# Designing a minibinder for an Actinomycetes flavodoxin domain-containing protein

Target sequence: MKNVLVAYATRMGATAEIAEAIADELRSADLAVDVRACSPDLDAAGYDAVVIGSPVYLNRWLKDAVDYLKRHATELSRRPVWLFQSGPCGEGAADEQIGAPVAVRKAAILIGTDPPRTFGGRLDRTKATGPVSRWMATGTYEGDFRDFDKIRAWASSIAGELTQPSSNGETRHRPAVPQSRRRHSRIKVDR

Starting binder: SAMMQLAAFLADDPKGFKKVMKRIKRLQRKFGKKLTADEIIVKAHDQYRENPEGLENYSDDDD

Structure prediction before any mutation:
């Protein structure tokens, strides 16, 4: 059973819910999945694959996620990594792909992974206070623009890559990572 | 839009929102003919993220 990390940063919870939906889909394909908030001590070396995501605000990921990518880039480069981001709200948001912020594009190059997949965001003015709430009421972008069918389909494609029987060929160039200080003994207590 | 993203980012921080809105107004006076409204909002937000206190920042200056 492969062990997958789904790491996220979130401001209002919407991206955490995307991360949980990704994890649930991966688990339904018999993958072991940890869902964790990005932090400096969250080591990638104990996982066979990593999925990392953040909301995008004003052309930036949240700092904890960017710092995680930079801090752990070497370990991430040694295993399959997928990136996702959430943000677009309003008309057409569920179908929109946006570019990655510069820091994320640079980190993706260092890691050797594709730019992030974009999902729609959620904007809920009931969580805003004072003048912020009044300002949000002037627009039509409030709502939930996340398409969980697309999120689950993307997660299913990841699961397919991780759980397909290896053909004899080159379905996977990127060999499994060496374990680091993590998990090997925990996964198998009894030898 | 940039303004909606700013409001979402600072939804639970009305003091921070007010600081950034003041900075937007100053930047609009300085750059209003050079930058779009969205670019001004992004610039004000970037200055806030770099220094939320704003005391030692070059808050109303261009780069």
């Amino acid at each position: 059973m492969k062990n997958v990390l789904v790491a996220y940063a979130t401001r209002m919870g919407a991206t955490a819910e995307i991360a949980e939906a990704i994890a649930d889909e991966l688990r339904s394909a018999d993958l072991a999945v940890d869902v964790r908030a990005c932090s400096p001590d969250l080591d990638a070396a104990g996982y066979d694959a990593v999925v990392i995501g953040s909301p995008v605000y004003l052309n930036r990921w949240l700092k904890d996620a960017v710092d995680y990518l930079k801090r752990h880039a070497t370990e991430l480069s040694r295993r399959p990594v997928w990136l996702f981001q959430s943000g677009p709200c309003g008309e057409g948001a569920a179908d929109e792909q946006i570019g990655a912020p510069v820091a994320v594009r640079k980190a993706a190059i260092l890691i050797g992974t594709d730019p992030p997949r974009t999902f729609g965001g959620r904007l809920d003015r009931t969580k805003a206070t004072g003048p912020v709430s009044r300002w949000m009421a002037t627009g039509t972008y409030e709502g939930d623009f996340r398409d969980f069918d697309k999120i689950r389909a993307w997660a299913s494609s990841i699961a397919g890559e991780l759980t397909q029987p290896s053909s004899n060929g080159e379905t996977r160039h990127r060999p499994a990572v060496p374990q680091s200080r993590r998990r090997h003994s925990r996964i198998k207590v009894d030898r | 839009s940039a303004m909606m993203q700013l409001a979402a980012f600072l939804a639970d921080d009305p003091k921070g929102f007010k600081k950034v809105m003041k900075r937007i107004k100053r930047l609009q006076r300085k750059f209003g003919k050079k930058l779009t409204a969205d670019e001004i909002i992004v610039k004000a937000h970037d200055q806030y993220r770099e220094n939320p206190e704003g005391l030692e920042n070059y808050s109303d200056d261009d780069d």

All structures and binding outcomes here are computed predictions, not measurements.

## The binder's three helices and first loop

What happens when the starting binder takes p.Leu6Phe, p.Asp12Ala and p.Asp46Lys? It is predicted to bind worse, with no reliable placement on the target. Originally, Leu6 touches target Leu58, while Asp12 and Asp46 form salt bridges with target Arg11 and Arg60. Neither alanine nor lysine can supply that negative charge, which may explain the decline. The starting design remains the template, the best so far and the basis for the next candidate.

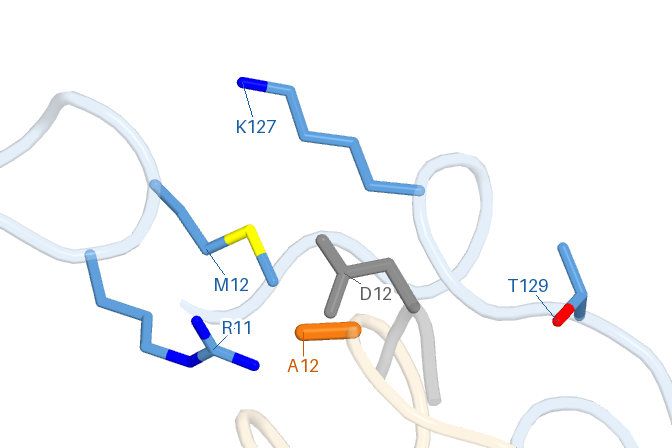
The p.Asp12Ala change overlaid on the template's pose, with the old side chain gray, the new one orange, and target Arg11, Met12, Lys127 and Thr129 blue. Here and below, any dashes link polar atoms that lie close in one sampled model; the description keeps to bonds found in a majority of the models.

How do p.Met3Leu, p.Met4Asp and p.Phe17Tyr fare? Predicted binding is worse, and the pose is uncertain. In the template, Met3 lies against target Trp135, Met4 against Leu123, Met136 and Tyr141, and Phe17 against Pro131, Val132 and Trp135. These surfaces are largely nonpolar, so an added charge or hydroxyl may suit them poorly.

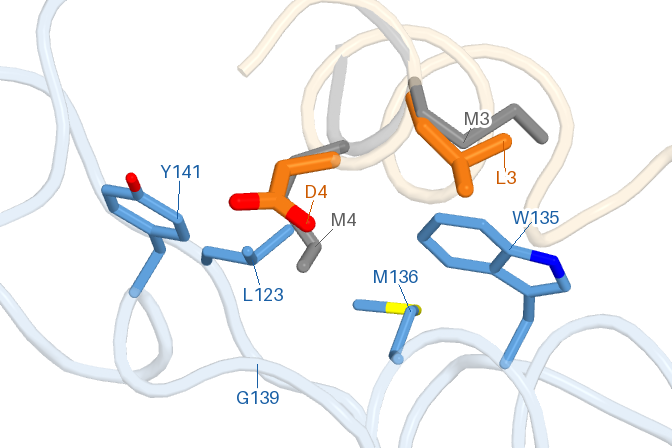
The p.Met4Asp and p.Met3Leu changes overlaid on the template's pose, near target Leu123, Trp135, Met136 and Tyr141.

What about p.Met4Thr with p.Ala11Leu? This candidate is expected to bind worse and cannot be placed confidently. Threonine has less reach than Met4 toward its nonpolar partners. Ala11 sits against target Met12 and Ala128 and shares a backbone hydrogen bond with Thr129, a close approach that leucine might crowd.

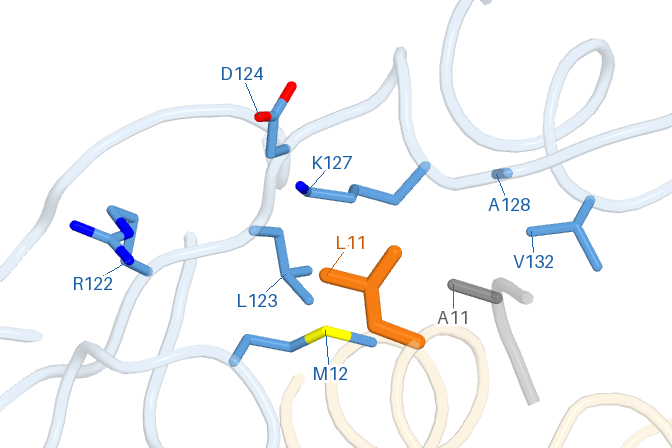
The p.Ala11Leu change, with target residues including Met12, Lys127 and Ala128.

What follows from p.Lys18Glu and p.His45Phe? The pair is predicted to bind far better, and this candidate becomes the template. On the third helix, His45 touched only target Leu58, whereas Phe45 lies against Tyr57, Leu58 and Arg60. A nonpolar ring plausibly suits that mix of aromatic and aliphatic surfaces. On the second helix, Glu18 only grazes target Pro131, where lysine had rested.

Binder Val42 also reaches target Leu58, while Ala8 loses its packing with target Tyr57 and Glu50 its salt bridge to target Arg60. The two changes' contributions cannot be separated.

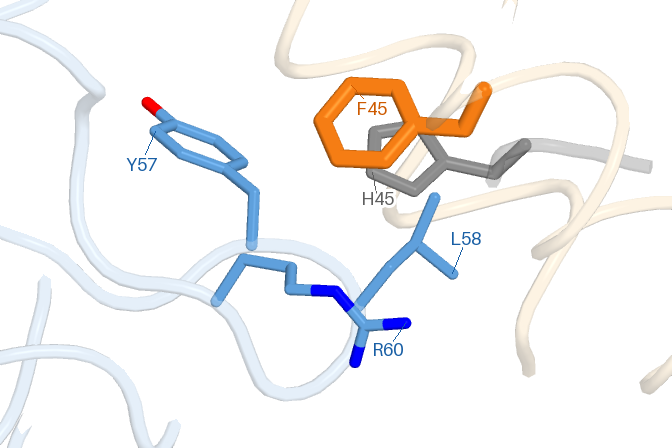
The p.His45Phe change beside target Tyr57, Leu58 and Arg60.

## Around target Arg11, Met12 and Val132

How does the template respond to p.Ala11Glu and p.Phe17Leu? Modelled binding is far worse. Ala11 contacts target Ala128 and Met136 and hydrogen-bonds to the Thr129 backbone, but Glu11 trades all this for Met12. Leu17 keeps target Val132 and loses Trp135, suggesting that it cannot cover the same surface as a ring.

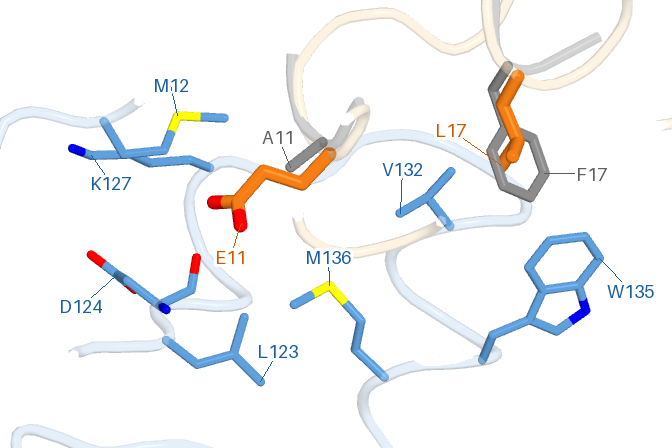
The p.Ala11Glu and p.Phe17Leu changes among target residues including Met12, Val132, Trp135 and Met136.

What comes of p.Ala7Ser, p.Phe9Glu and p.Pro14Thr? The prediction is for far worse binding, without a dependable pose. In the template, Ala7 touches target Trp135 and Pro14 only skims the region around Pro131. Phe9 nestles against target Arg11, Tyr57 and Leu62, with a backbone hydrogen bond to Arg11. Glutamate could pair with arginine, but would probably replace the ring's broad nonpolar contact poorly.

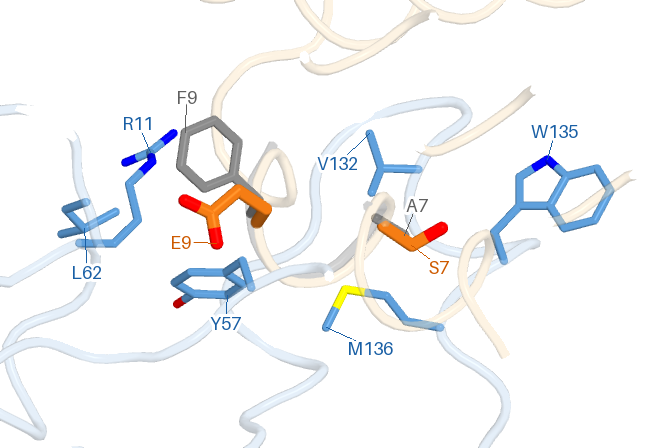
The p.Phe9Glu and p.Ala7Ser changes overlaid on the template's pose, near target Arg11, Tyr57, Leu62 and Trp135.

## The target's Tyr57 to Lys63 stretch

Where do p.Leu10Phe, p.Ala44Val and p.Arg49Gln lead? They give a candidate predicted to bind better, which takes over as the template. Arg49 hydrogen-bonded to the backbone of target Trp61, but pressed its positive charge close to target Arg60. Neutral Gln49 instead touches target Lys63 and hydrogen-bonds to its backbone. Binder Ile41 gains contact with target Leu58.

Position 10 still only brushes target Arg11 and Val132, and position 44 has no lasting target contact. Relief of charge repulsion is a reasonable explanation, though it is not tested alone.

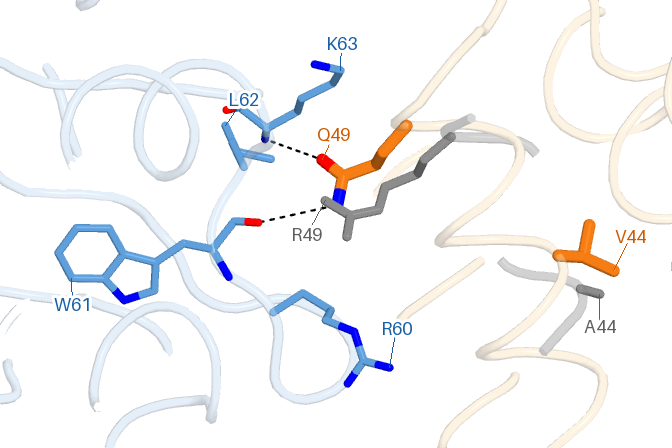
The p.Arg49Gln and p.Ala44Val changes, with target Arg60, Trp61, Leu62 and Lys63.

What is the effect of p.Val20Ala and p.Phe45Ile? Binding is expected to be far worse. Position 20 makes no consistent target contact either way. Ile45 holds target Leu58 but gives up Tyr57 and Arg60, perhaps because it lacks the ring's flat reach. Binder Leu6 also loses target Leu58 and Asp12 its salt bridge to target Arg11, although Ala11 gains target Met12.

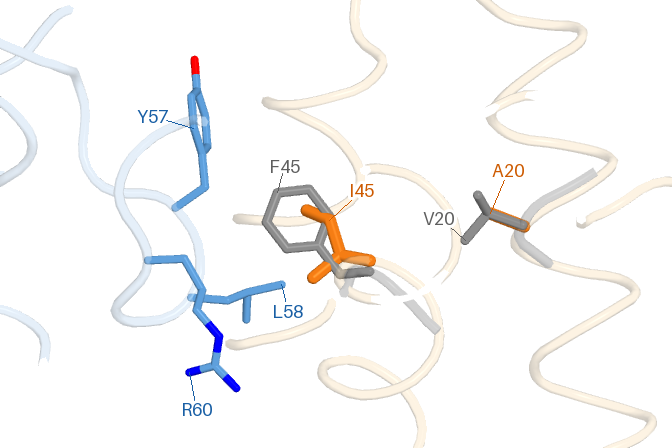
The p.Phe45Ile and p.Val20Ala changes, with target Tyr57, Leu58 and Arg60.

And p.Ala8Lys, p.Phe17Leu and p.Phe45Leu? This combination is predicted to bind far worse, leaving its position on the target unresolved. It removes the rings facing both target Trp135 and Tyr57, so hydrophobicity alone may not suffice. It also puts a long, charged side chain where Ala8 lightly touches target Tyr57, Leu123 and Met136.

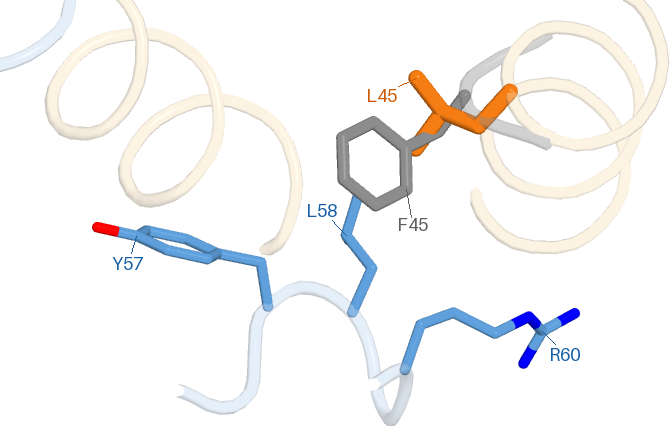
The p.Phe45Leu change overlaid on the template's pose, beside target Tyr57, Leu58 and Arg60.

How do p.Pro14Glu, p.Phe17Met and p.Phe45Tyr compare with the template? Computed binding is worse. Glu14 gains packing on target Pro131, where proline only grazed nearby residues. However, Met17 keeps just target Val132, losing Pro131 and Trp135, and Tyr45 keeps target Leu58 and Arg60 but loses Tyr57. Binder Gln49 also drops its hydrogen bond to target Lys63. The losses apparently outweigh the gain.

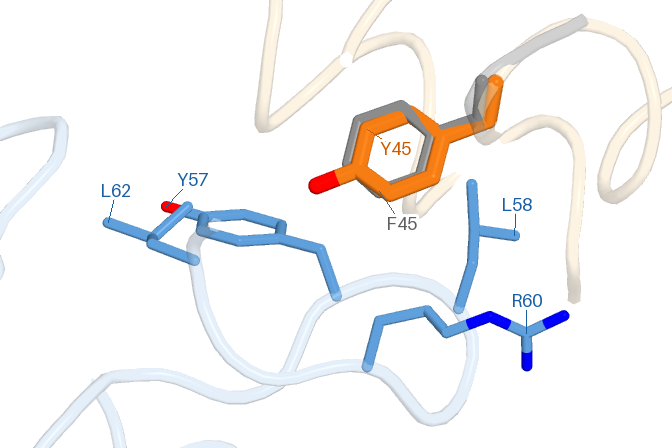
The p.Phe45Tyr change beside target Tyr57, Leu58, Arg60 and Leu62.

## The binder's first loop and its surroundings

What do p.Ala11Thr, p.Val20Ala and p.Arg29Lys bring? The candidate is predicted to bind better, so all three pass into the template. Ala11 rested on target Met136, whereas Thr11 meets Met12, Lys127 and Ala128. Its compact, partly polar side chain may suit these target loops. Binder Ala7 also gains contact with target Trp135. Positions 20 and 29 have no persistent target contacts, but indirect effects on the second helix remain possible.

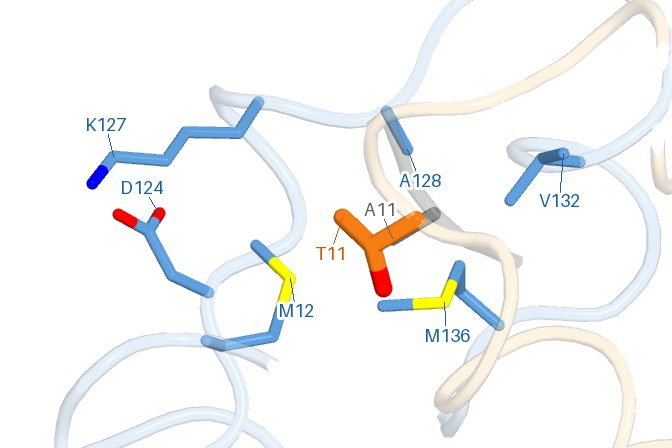
The p.Ala11Thr change among target residues including Met12, Lys127, Ala128 and Met136.

What happens with p.Phe10Tyr, p.Asp12Pro and p.Ile41Trp? Predicted binding turns far worse. Pro12 touches target Arg11 and Met12, but cannot form aspartate's salt bridge and may constrain the loop. Despite its size, Trp41 only skims target Leu58, against which isoleucine packed. Tyr10 remains as peripheral as phenylalanine, and binder Ala7 loses target Trp135.

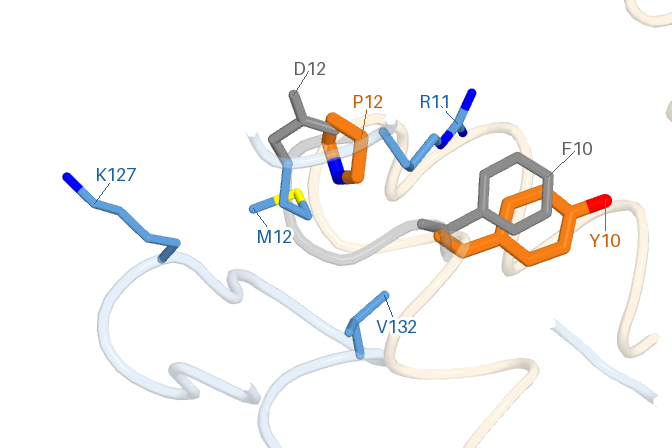
The p.Asp12Pro and p.Phe10Tyr changes near target Arg11, Met12, Lys127 and Val132.

How about p.Thr11Val, p.Asp46Trp and p.Glu50Trp? The model predicts far worse binding and finds no trustworthy pose. Valine resembles Thr11 in shape but lacks its hydroxyl. The tryptophans replace Asp46, the partner of target Arg60, and Glu50, which grazes target Lys63. Swapping acids for bulky rings probably suits this positively charged area poorly.

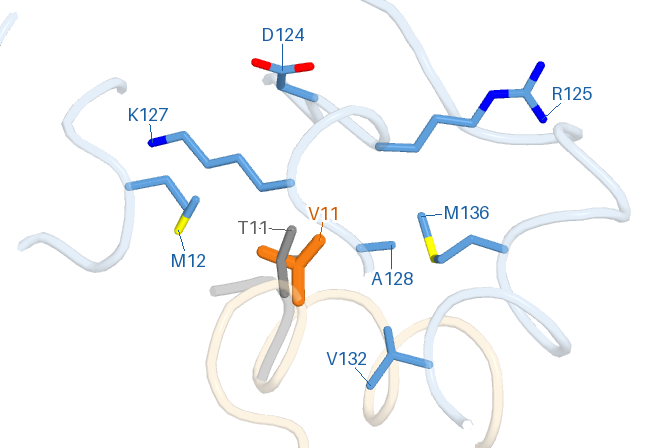
The p.Thr11Val change, with target residues including Met12, Lys127 and Ala128.

## Where the helices meet target Trp135, Tyr57 and Arg60

What results from p.Phe17Trp, p.Phe45Pro and p.Tyr48Thr? This candidate is expected to bind far worse, and its placement is unclear. Tryptophan may be too large for Phe17's spot against target Pro131, Val132 and Trp135. Proline removes the ring facing target Tyr57, Leu58 and Arg60 and could distort the third helix. The replaced Tyr48 makes only glancing contact with target Arg11.

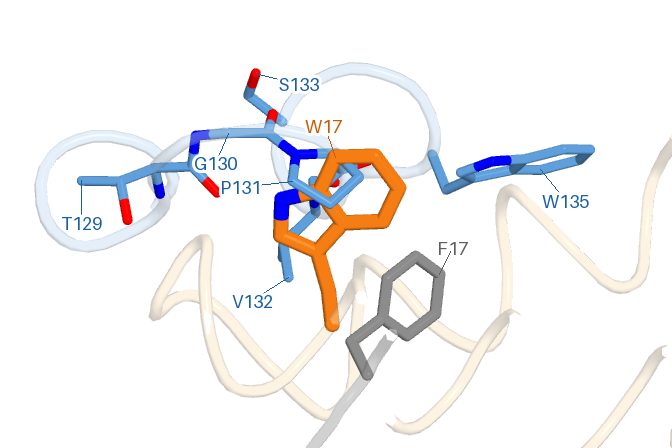
The p.Phe17Trp change overlaid on the template's pose, near target Pro131, Val132 and Trp135.

How do p.Met3Thr, p.Phe9Ile and p.Gln49Leu perform? Far worse binding is predicted, with no settled pose. Threonine offers target Trp135 less surface than Met3, and isoleucine lacks the ring that Phe9 sets against target Arg11, Tyr57 and Leu62. In this template, Gln49 hydrogen-bonds to the backbones of target Trp61 and Lys63, which a leucine side chain cannot do. Any of these could contribute.

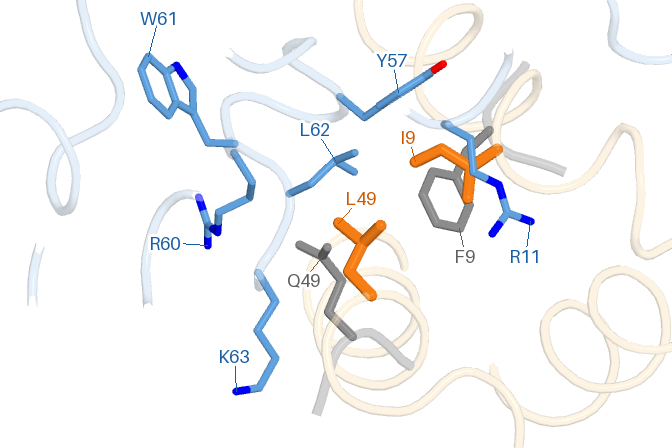
The p.Gln49Leu and p.Phe9Ile changes overlaid on the template's pose, near target Arg11, Tyr57, Trp61, Leu62 and Lys63.

What does combining p.Met3Ala, p.Gln5Asp and p.Asp46Tyr do? It makes modelled binding far worse and the arrangement uncertain. Alanine shortens the side chain facing target Trp135. Gln5 lies against target Leu58 and hydrogen-bonds to its backbone, a role that shorter, charged aspartate may not fill. Tyr46 cannot form the salt bridge with target Arg60.

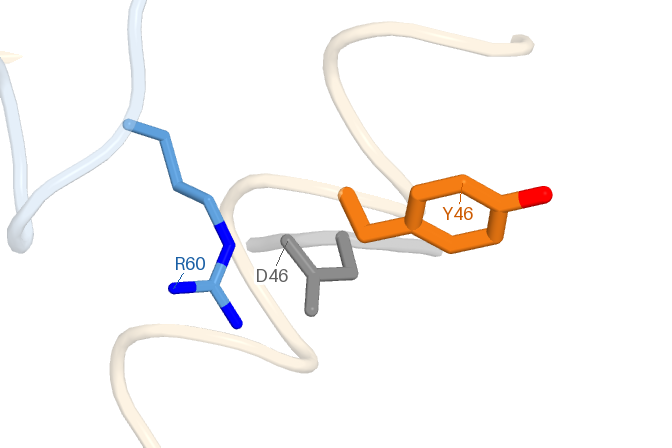
The p.Asp46Tyr change overlaid on the template's pose, beside target Arg60.

What about p.Phe9Ile, p.Phe10Trp and p.Phe45His? The trio is predicted to bind far worse, and no convincing pose emerges. Both phenylalanines touching target Tyr57 are replaced, with position 45 returning to the more polar histidine. A larger ring at position 10, which only brushes target Arg11 and Val132 in the template, apparently does not compensate.

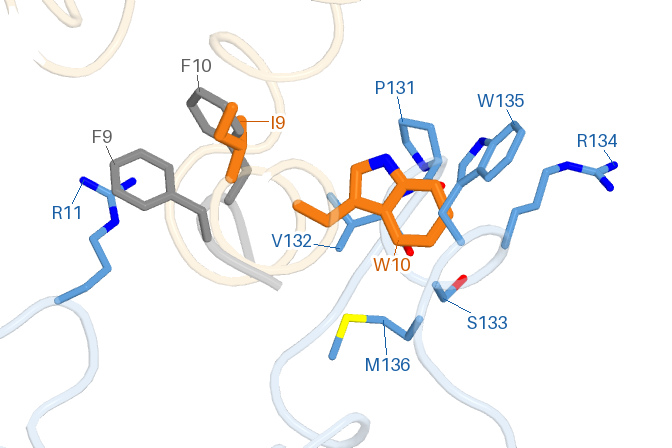
The p.Phe10Trp and p.Phe9Ile changes overlaid on the template's pose, near target Arg11, Val132 and Trp135.

How does a candidate with p.Thr11Ala, p.Phe45Tyr and p.Glu50Lys fare? It is expected to bind worse. Ala11 keeps target Ala128 and trades Met12 and Lys127 for Met136 and a backbone hydrogen bond with Thr129. Tyr45 retains all of phenylalanine's partners here, so its contacts do not explain the decline. Lys50 grazes target Lys63 as glutamate did, but now with a like charge, and binder Gln49 stops packing on that lysine.

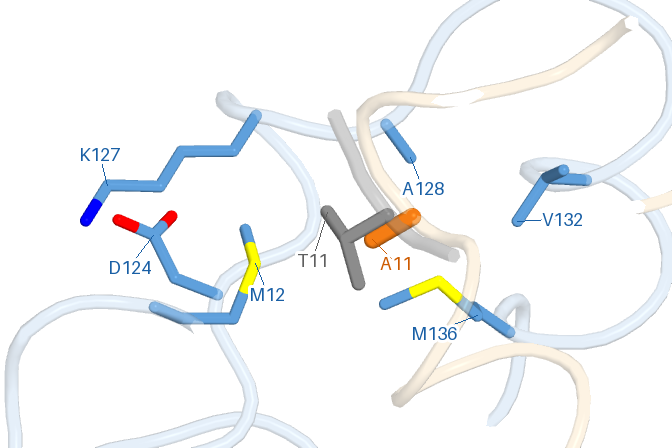
The p.Thr11Ala change among target residues including Met12, Lys127, Ala128 and Met136.

## The whole interface

The best design carries p.Leu10Phe, p.Ala11Thr, p.Lys18Glu, p.Val20Ala, p.Arg29Lys, p.Ala44Val, p.His45Phe and p.Arg49Gln. It is predicted to bind far better than the start, and its interface is modelled with confidence.

Final binder: SAMMQLAAFFTDDPKGFEKAMKRIKRLQKKFGKKLTADEIIVKVFDQYQENPEGLENYSDDDD

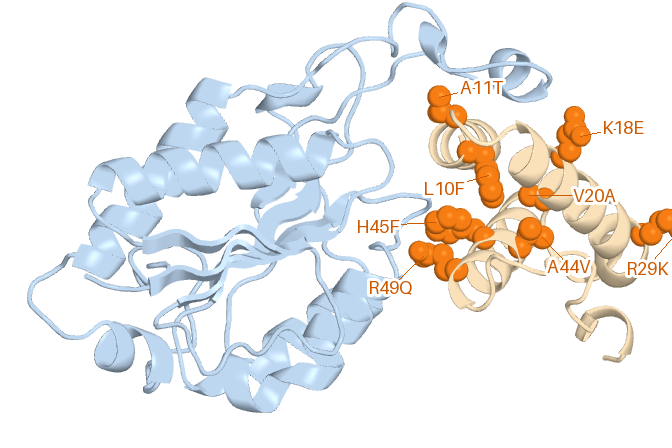
The final complex, with the target pale blue, the binder pale orange, and side chains that differ from the start as orange spheres.

Because changes came in groups, preferences at single positions are inferences. The predictions favor phenylalanine at three binder positions: 9, against target Arg11, Tyr57 and Leu62; 17, against target Pro131, Val132 and Trp135; and 45, against target Tyr57, Leu58 and Arg60. Around them, binder Leu6, Ile41 and Val42 give target Leu58 a nonpolar surround, Met3 and Ala7 meet target Trp135, and Met4 touches target Ala137.

For polar contacts, the predictions favor binder Asp12 and Asp46 opposite target Arg11 and Arg60, and neutral glutamines at 5 and 49 for hydrogen bonds to the target backbone. Binder position 11 appears to suit a compact residue, with threonine in the best design. They argue against replacing the three central phenylalanines, even with other rings, removing either salt bridge, putting long side chains at position 11, or bringing positive charge near target Arg60 and Lys63.